# Mutating a minibinder against an L,D-transpeptidase

The starting design is a 63-residue minibinder that lays three strands across a helix and several loops of an L,D-transpeptidase from Hyphomicrobiales.

Target sequence: MTQVTIEIILPSDRRHYGTLALIEDTGALLAGPFIAYGKADNAKAASEGNRIRDPLLEWGDTPNGEYAVSSIVKTGDETDYPARSYGPEAALTIDPVSGPALTAKENGRNGIYIHSGQCREDGSLRPTFGCVRLSNEDMSAVLHALRSVSGVQDSCAIPTASLFVRVRPPEEEAVL

Starting design: MSLEIYYDVMLEKDALGEEVYVVDFSAKYEGEFYSDRVIVPKDSNLIDIIIEILKKLKKLIEQ

A model of the two together, with the target as the first chain:
Amino acid sequence: MTQVTIEIILPSDRRHYGTLALIEDTGALLAGPFIAYGKADNAKAASEGNRIRDPLLEWGDTPNGEYAVSSIVKTGDETDYPARSYGPEAALTIDPVSGPALTAKENGRNGIYIHSGQCREDGSLRPTFGCVRLSNEDMSAVLHALRSVSGVQDSCAIPTASLFVRVRPPEEEAVL
Amino acid sequence: MSLEIYYDVMLEKDALGEEVYVVDFSAKYEGEFYSDRVIVPKDSNLIDIIIEILKKLKKLIEQ
Repeated sequence: MTQVTIEIILPSDRRHYGTLALIEDTGALLAGPFIAYGKADNAKAASEGNRIRDPLLEWGDTPNGEYAVSSIVKTGDETDYPARSYGPEAALTIDPVSGPALTAKENGRNGIYIHSGQCREDGSLRPTFGCVRLSNEDMSAVLHALRSVSGVQDSCAIPTASLFVRVRPPEEEAVL
Repeated sequence: MSLEIYYDVMLEKDALGEEVYVVDFSAKYEGEFYSDRVIVPKDSNLIDIIIEILKKLKKLIEQ
């Protein structure tokens, strides 16, 4: 399987949407850009003592940094990952390897996924407890592209060793 | 018995180009978490926004 980077561009103000794209190691766009959302739920974050949604702490916004994909887990009704919250097909478990994401992991943060879930009535994405969310349709396109480059028919059979994730701000916000 | 409501007000443009407030809210009510969005006219005051949040929240709770 060719190496694929899942490039996620999230505004520093996580109230706004960012994008997610699949990029081959050649630089070619494999899929996307898709609308992505990395904002944590305010009420949940506050109830857990992280009222400001600090991404370095549990229940905060999705941290910037680099991640490996450690597994792809089946989601949907009849799983531990109900479709309304996680989407009908699968979620990617991502594990911090560098940057602020690694600092967050060292602080005890865990359980960061890329997944979908039911949108609001107006089609907008709902916040998570600190994951990156796509629409169900866009997550389906992501998984389809990964199955195609992997040559597998089951999303949970996608080899993850060649999948890399990068969460970064837009270039307009980049800190020197 | 408790109710906590959090909200963010963002100024956006609708499909017709008119400015609106997009208000994302989340709530903790009797141990459960709810979140949704309301869209109100730009000339809405805070009371109008809270009323719309509570209307939507009640609908969510009743599901």

The binder's Tyr6, Ser26 and Phe33 meet the target helix spanning Asn42 to Ser47. Its Asp8 and Met10 lie against target Arg15, while its Asp24 and Arg37 sit by target Arg120.

All structures and binding outcomes here are predictions, with no measurements behind them. Each candidate is built on and compared with the reference, the best design so far.

## F33E and D36L

On the binder's third strand, Phe33 rests against target Ala43, Lys44 and Ser47, and Asp36 grazes target Arg120. Which is predicted to bind more tightly, this candidate or the reference?

The reference, by far. The candidate finds no reliable pose. Losing aromatic packing may matter, but the two mutations cannot be separated.

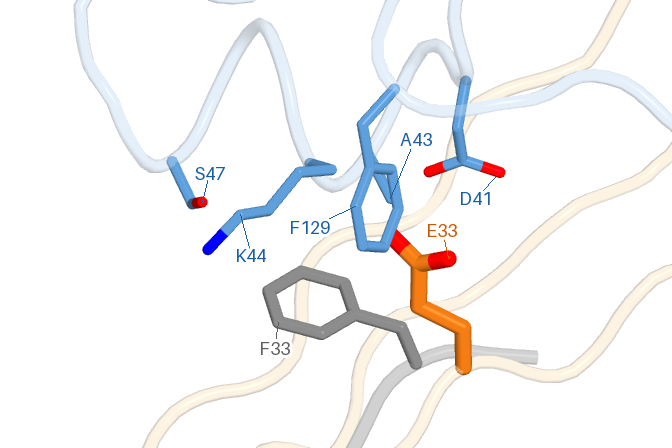
F33E, laid onto the reference pose near target Ala43, Lys44 and Ser47, with the old side chain gray, the new one orange and target residues blue. Each close-up shows one of several predicted models, with close polar atoms joined by dashes; the text follows the consensus of the predictions, so the two can differ.

## E12D and S35D

Binder Glu12, on the first strand, brushes target His16; Ser35, on the third, hardly reaches target Asp41 and Pro127. What happens to binding when both become aspartate?

Predicted binding improves greatly, and this becomes the reference. Asp35 meets target Pro127 and forms a salt bridge with Arg126, despite nearby Asp41. Asp12 makes no lasting contact, while binder Lys28 gains a hydrogen bond to target Ser47. The new charge pair is a plausible cause, though neither mutation is tested alone.

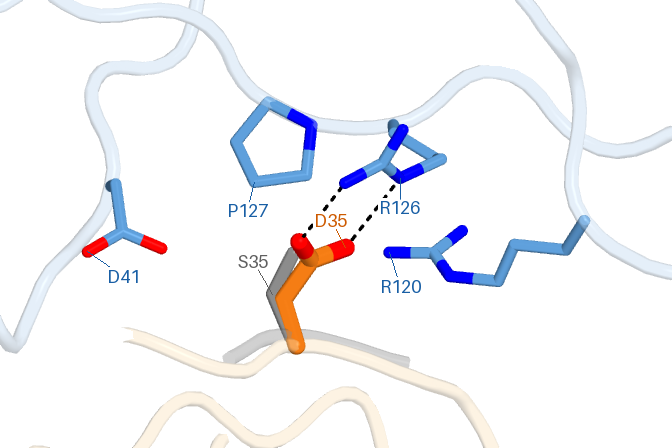
S35D beside target Asp41, Arg120, Arg126 and Pro127.

## Y6Q and S26H

Binder Tyr6 covers target Asn42, Ala43 and Ala46, and Ser26, on the second strand, hydrogen-bonds to that Ala43's backbone. True or false: these mutations weaken binding.

True, and the predicted loss is large. No dependable pose emerges. Glutamine may cover the helix poorly, or histidine may crowd it.

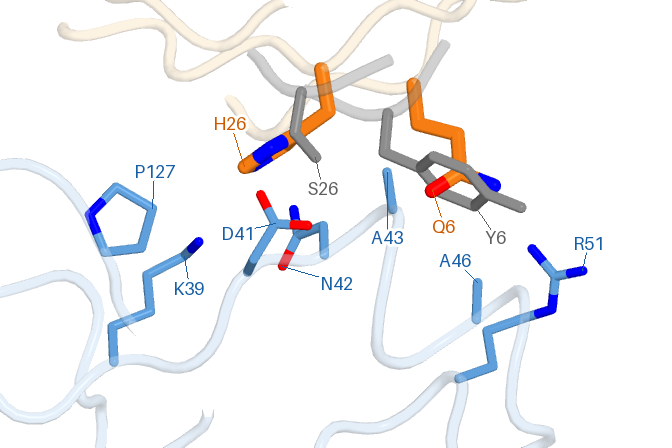
Y6Q and S26H near target Asn42, Ala43 and Ala46.

## D8E, S26T and D36A

Binder Asp8 touches target Arg15, pairs with Lys39 and hydrogen-bonds to Asn42. Ser26 bonds to target Ala43, and Asp36 skims target Arg120. Would these mutations help or hurt?

They are predicted to hurt badly, leaving the binder's placement uncertain. An extra carbon at position 8 or 26 could upset a close fit, but Asp36's charge disappears too.

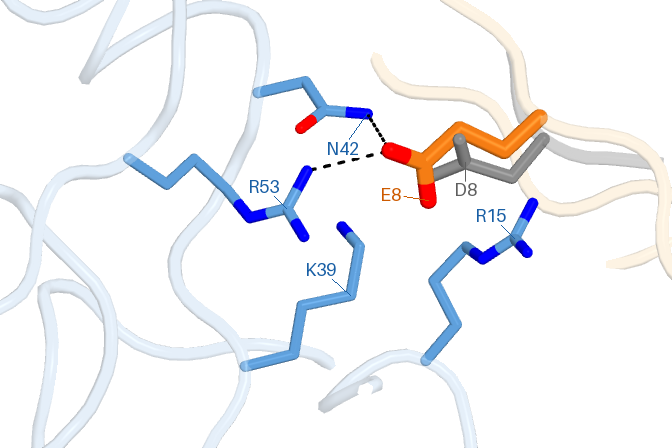
D8E among target Arg15, Lys39, Asn42 and Arg53.

## D36Y

Binder Asp36 has only a glancing contact with target Arg120. If it became tyrosine, would binding suffer?

Yes, severely in the prediction, with no convincing pose. So light a contact does not explain this; an acid may suit the arginine-rich surroundings better than a bulky neutral ring.

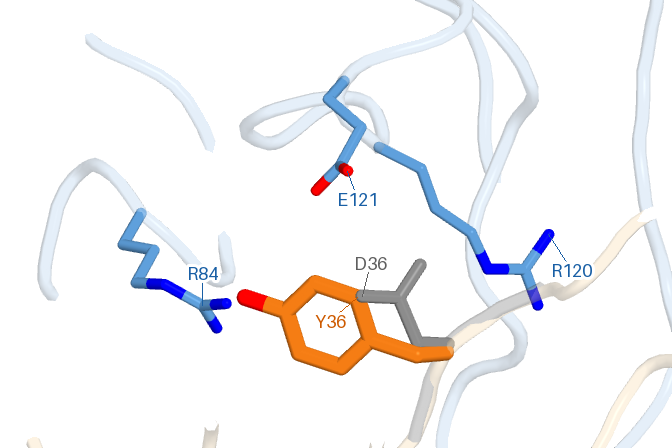
D36Y near target Arg84, Arg120 and Glu121.

## S2E, A15P and L57A

Binder Ser2 and Ala15 lie in loops and Leu57 in the helix, none in steady contact with the target. Does the candidate or the reference bind more tightly?

The reference is predicted to. Binder Lys28 now touches target Ser47 without its hydrogen bond. The mutated residues still make no lasting contact, so any effect is probably indirect.

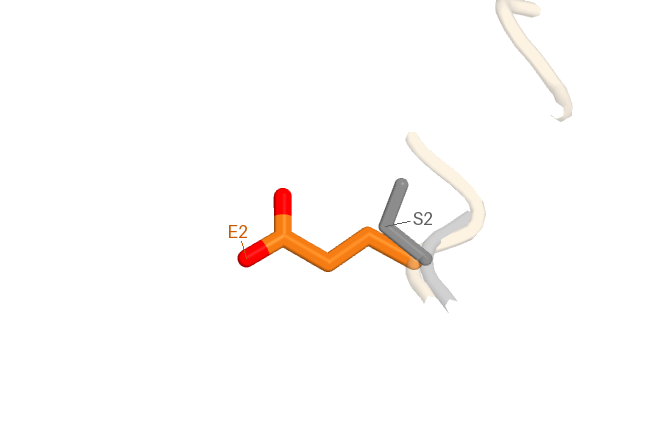
S2E, with no target residue close enough to draw.

## S26Y

Binder Ser26 hydrogen-bonds to the backbone of target Ala43. What happens to binding with tyrosine there?

Computed binding deteriorates sharply, and no trustworthy pose remains. Tyrosine keeps a hydroxyl but carries it on a large ring, probably too much for a spot so near the target backbone.

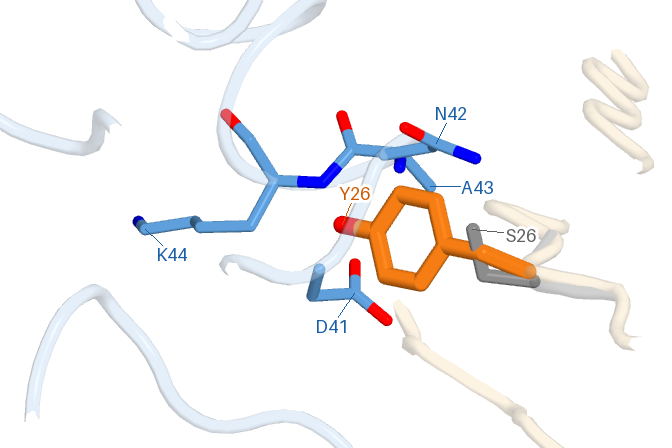
S26Y, laid onto the reference pose beside target Asp41, Asn42, Ala43 and Lys44.

## F33H and I39L

Binder Phe33 leans on target Ala43, Lys44 and Ser47, while Ile39 just reaches target Asp122. True or false: this candidate is a weaker binder.

True, it is predicted to be much weaker. His33 trades the helix contacts for a hydrogen bond to target Asp41, and binder Asp35 leaves target Pro127. New polar contacts with target Arg15, Tyr37 and Arg53 suggest a shifted fit that fails to repay the lost packing.

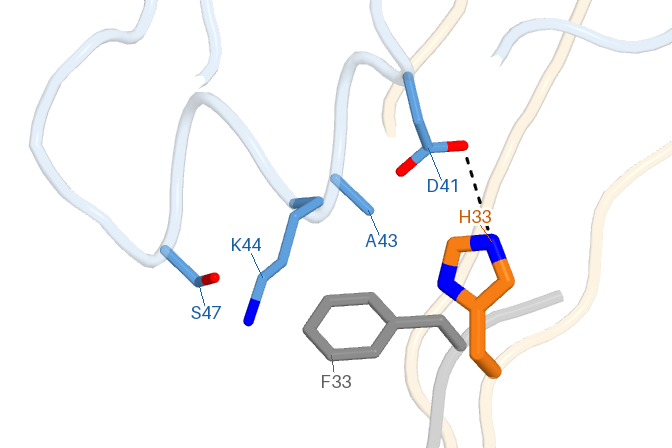
F33H beside target Asp41, Ala43, Lys44 and Ser47.

## D36E

Binder Asp36 only grazes target Arg120. Would lengthening it to glutamate help or hurt?

It helps predicted binding and is carried forward. Glu36 lies against target Arg120 and Glu121, bonds to the latter's backbone and forms a salt bridge with Arg126. Binder Asp35 also pairs with target Arg120, and binder Lys56 with target Glu121. The extra reach seems to outweigh repulsion from Glu121 and the loss of binder Lys28's hydrogen bond.

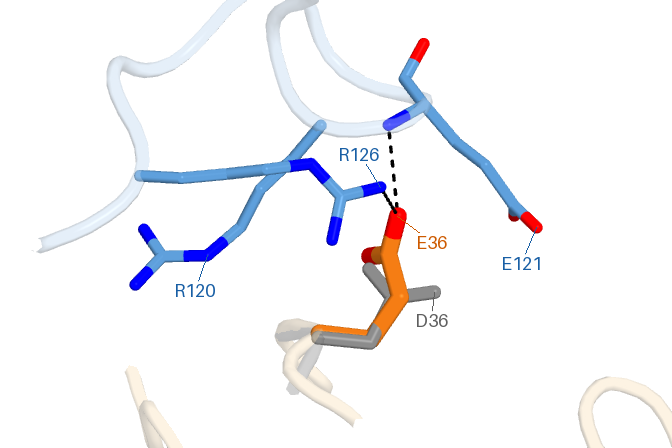
D36E with target Arg120, Glu121 and Arg126.

## D24N and S26D

On the binder's second strand, Asp24 pairs with target Arg120 and Ser26 bonds to target Ala43. If both were mutated, would binding suffer?

Yes, modelled binding suffers. Neutral Asn24 loses the salt bridge. Asp26 keeps the backbone bond and pairs with target Lys39, but sits near Asp41, and binder Asp8 loses its links to target Lys39 and Asn42. Moving the charge apparently costs more than it gains.

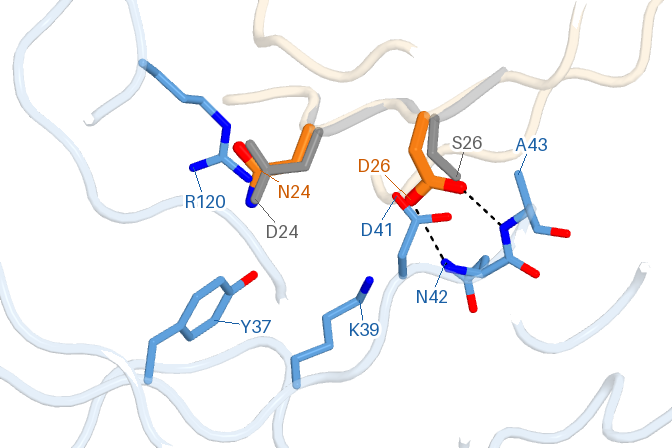
D24N and S26D near target Lys39, Asp41, Asn42, Ala43 and Arg120.

## D12E and Y21L

Neither Asp12 nor Tyr21, on the binder's first and second strands, holds a target contact. Which binds more tightly, candidate or reference?

Neither; their predictions look equivalent, and the reference stays. Glu12 brushes target His16, and Leu21 makes no lasting contact. Since undoing E12D appears harmless, S35D probably supplies the earlier gain.

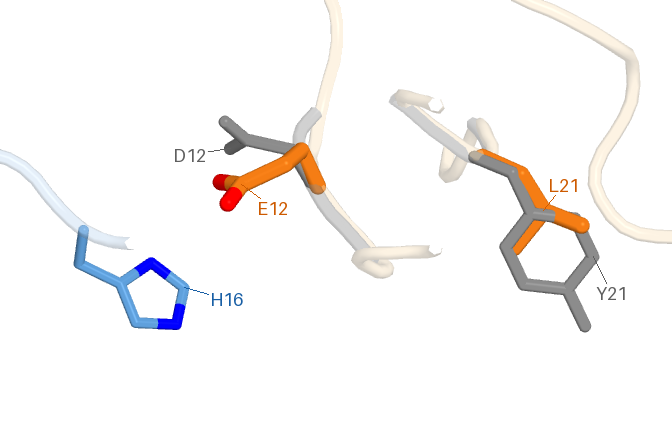
D12E and Y21L, with target His16.

## L16N, D35E and I50E

Binder Asp35 pairs with target Arg120 and Arg126 but lies near Asp41. The binder's loop residue Leu16 and helix residue Ile50 make no steady contact. What do these mutations do to binding?

Binding is predicted to improve, and all three enter the reference. Glu35 keeps both salt bridges and no longer sits close to target Asp41, which may ease repulsion. Asn16 and Glu50 stay off the interface but could contribute indirectly.

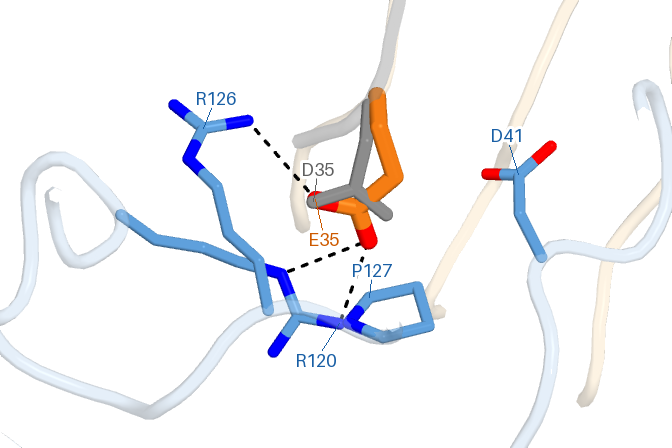
D35E among target Asp41, Arg120, Arg126 and Pro127.

## E35S

Binder Glu35 bridges target Arg120 and Arg126 and rests on Pro127. True or false: restoring serine weakens binding.

True, according to the prediction. Ser35 keeps only the Pro127 contact, and binder Glu36 loses its salt bridge to target Arg126. The acid thus seems to support its neighbor as well as engaging the arginines itself.

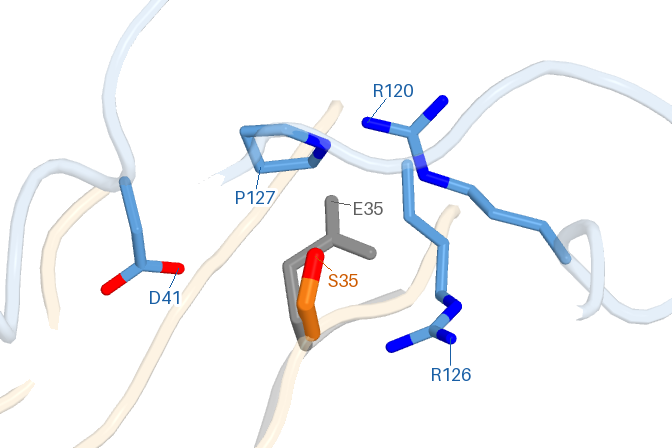
E35S near target Arg120, Arg126 and Pro127.

## F33M and L60K

Binder Phe33 covers target Ala43, Lys44 and Ser47; Leu60, in the binder's helix, has no stable target contact. Would these mutations help or hurt?

They hurt computed binding greatly. Met33 merely skims target Asp41 and Ala43, Lys60 grazes target Glu121, and binder Glu36 loses its bond to that residue's backbone. A flexible chain may be a poor substitute for a flat ring, though L60K could share the blame.

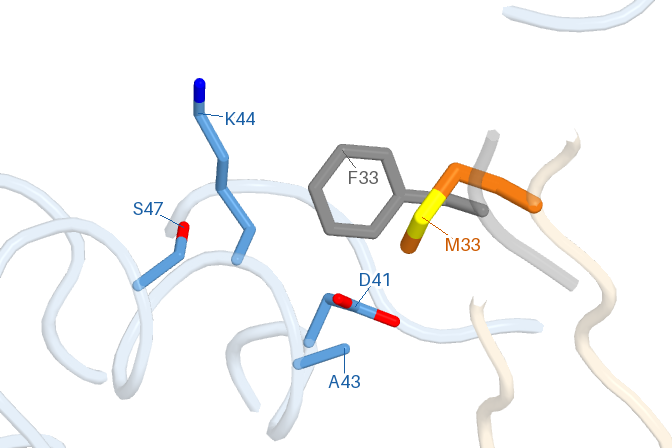
F33M beside target Asp41, Ala43, Lys44 and Ser47.

## E36D and R37I

Binder Glu36 engages target Arg120, Glu121 and Arg126, while Arg37 pairs with target Asp122 close to the like-charged Arg120. Would binding suffer with both replaced?

Yes, the predicted drop is large. Asp36 pairs only with target Arg120, and Ile37 rests against it. The salt bridge to Asp122 goes, as does that between binder Lys56 and target Glu121, probably loosening the hold on this loop.

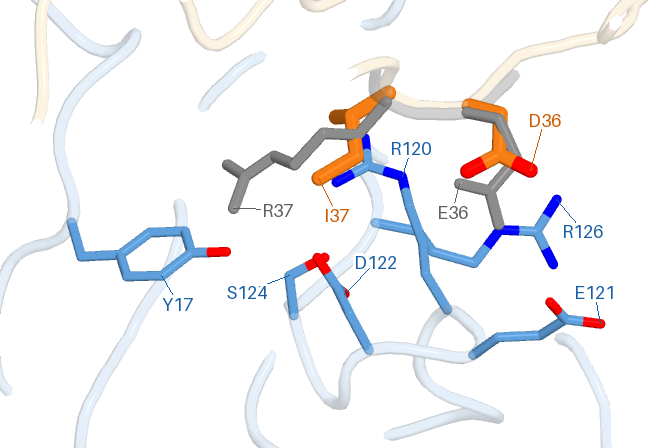
E36D and R37I near target Arg120, Glu121, Asp122 and Arg126.

## A27G, K56I and L60K

Binder Ala27 lightly contacts target Ala43. In the binder's helix, Lys56 pairs with target Glu121 and Leu60 has no steady partner. Is the candidate or the reference the tighter binder?

The reference, by a wide predicted margin. Gly27 still brushes Ala43, but neither Ile56 nor Lys60 holds the target. The lost salt bridge may matter, and glycine may also loosen the second strand.

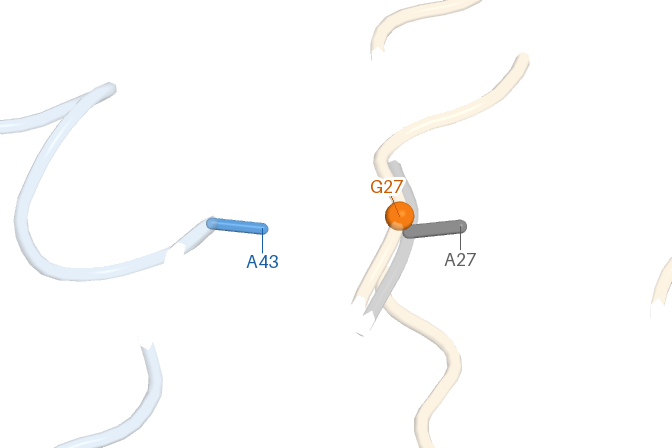
A27G beside target Ala43.

## E35Q, R37F and Q63T

Binder Glu35 pairs with target Arg120 and Arg126, and Arg37 with target Asp122; terminal Gln63 makes no lasting contact. How does binding respond to these mutations?

It is predicted to deteriorate steeply. Gln35 hydrogen-bonds to target Asp41, Arg126 and the Pro127 backbone, Phe37 lies against target Arg120 and Asp122, and Thr63 stays free. These neutral contacts apparently cannot replace the salt bridges.

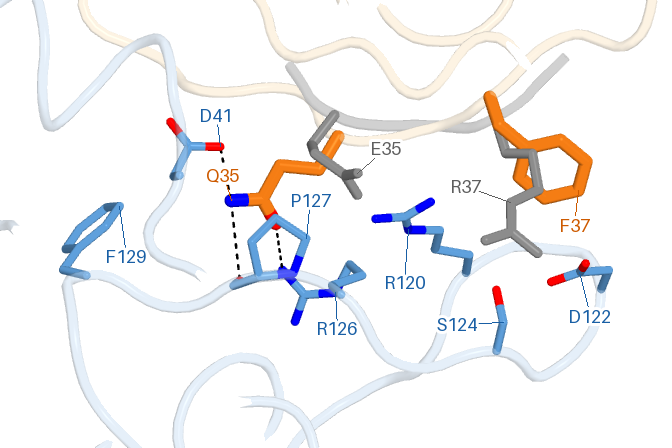
E35Q and R37F among target Asp41, Arg120, Asp122, Arg126 and Pro127.

## A27L and E35S

Binder Ala27 grazes target Ala43, and Glu35 holds target Arg120, Arg126 and Pro127. True or false: these mutations make a weaker binder.

True, much weaker in the prediction. Ser35 again keeps only Pro127, Leu27 gains nothing, and binder Phe33 loses target Ser47. The drop exceeds that from E35S alone, suggesting that leucine disturbs the fit beside the target helix.

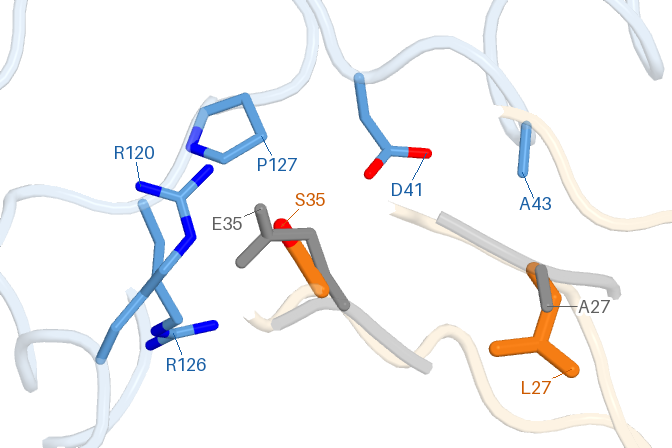
A27L and E35S with target Ala43, Arg120, Arg126 and Pro127.

## What the target wants

The best design overall carries E12D, L16N, S35E, D36E and I50E, and is predicted to bind far better than the start, with a confidently modelled interface.

Final sequence: MSLEIYYDVMLDKDANGEEVYVVDFSAKYEGEFYEERVIVPKDSNLIDIEIEILKKLKKLIEQ

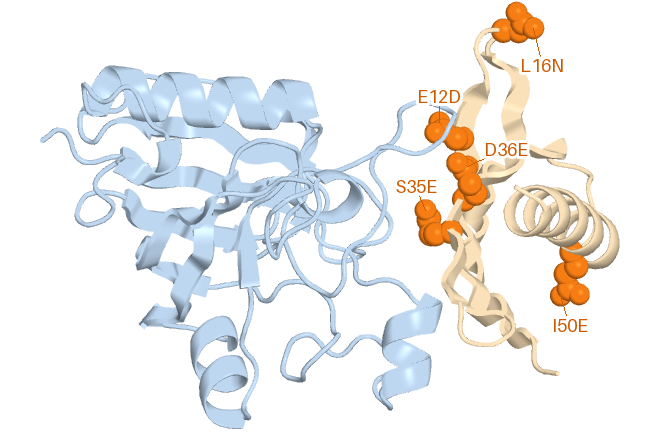
The final complex, with the target pale blue, the binder pale orange and side chains that differ from the start as orange spheres.

At the target helix, the predictions favor a binder with phenylalanine at 33, a small hydrogen-bonding serine at 26 and alanine at 27. Binder Tyr6, Asp8 and Met10 extend this surface toward target Arg15 and His16, although their individual contributions are untested.

At the target loop from Arg120 to Pro127, they favor complementary charges with enough reach. Binder glutamates at 35 and 36, joined by Asp24, engage the arginines, while binder Arg37 and Lys56 meet target Asp122 and Glu121 respectively.

Single mutations argue against a bulky ring at 26 or 36, serine at 35 and the shorter acid at 36. With less certainty, the combined mutations suggest that replacing Phe33, resizing Ala27 or neutralizing positions 24, 37 or 56 also costs predicted binding.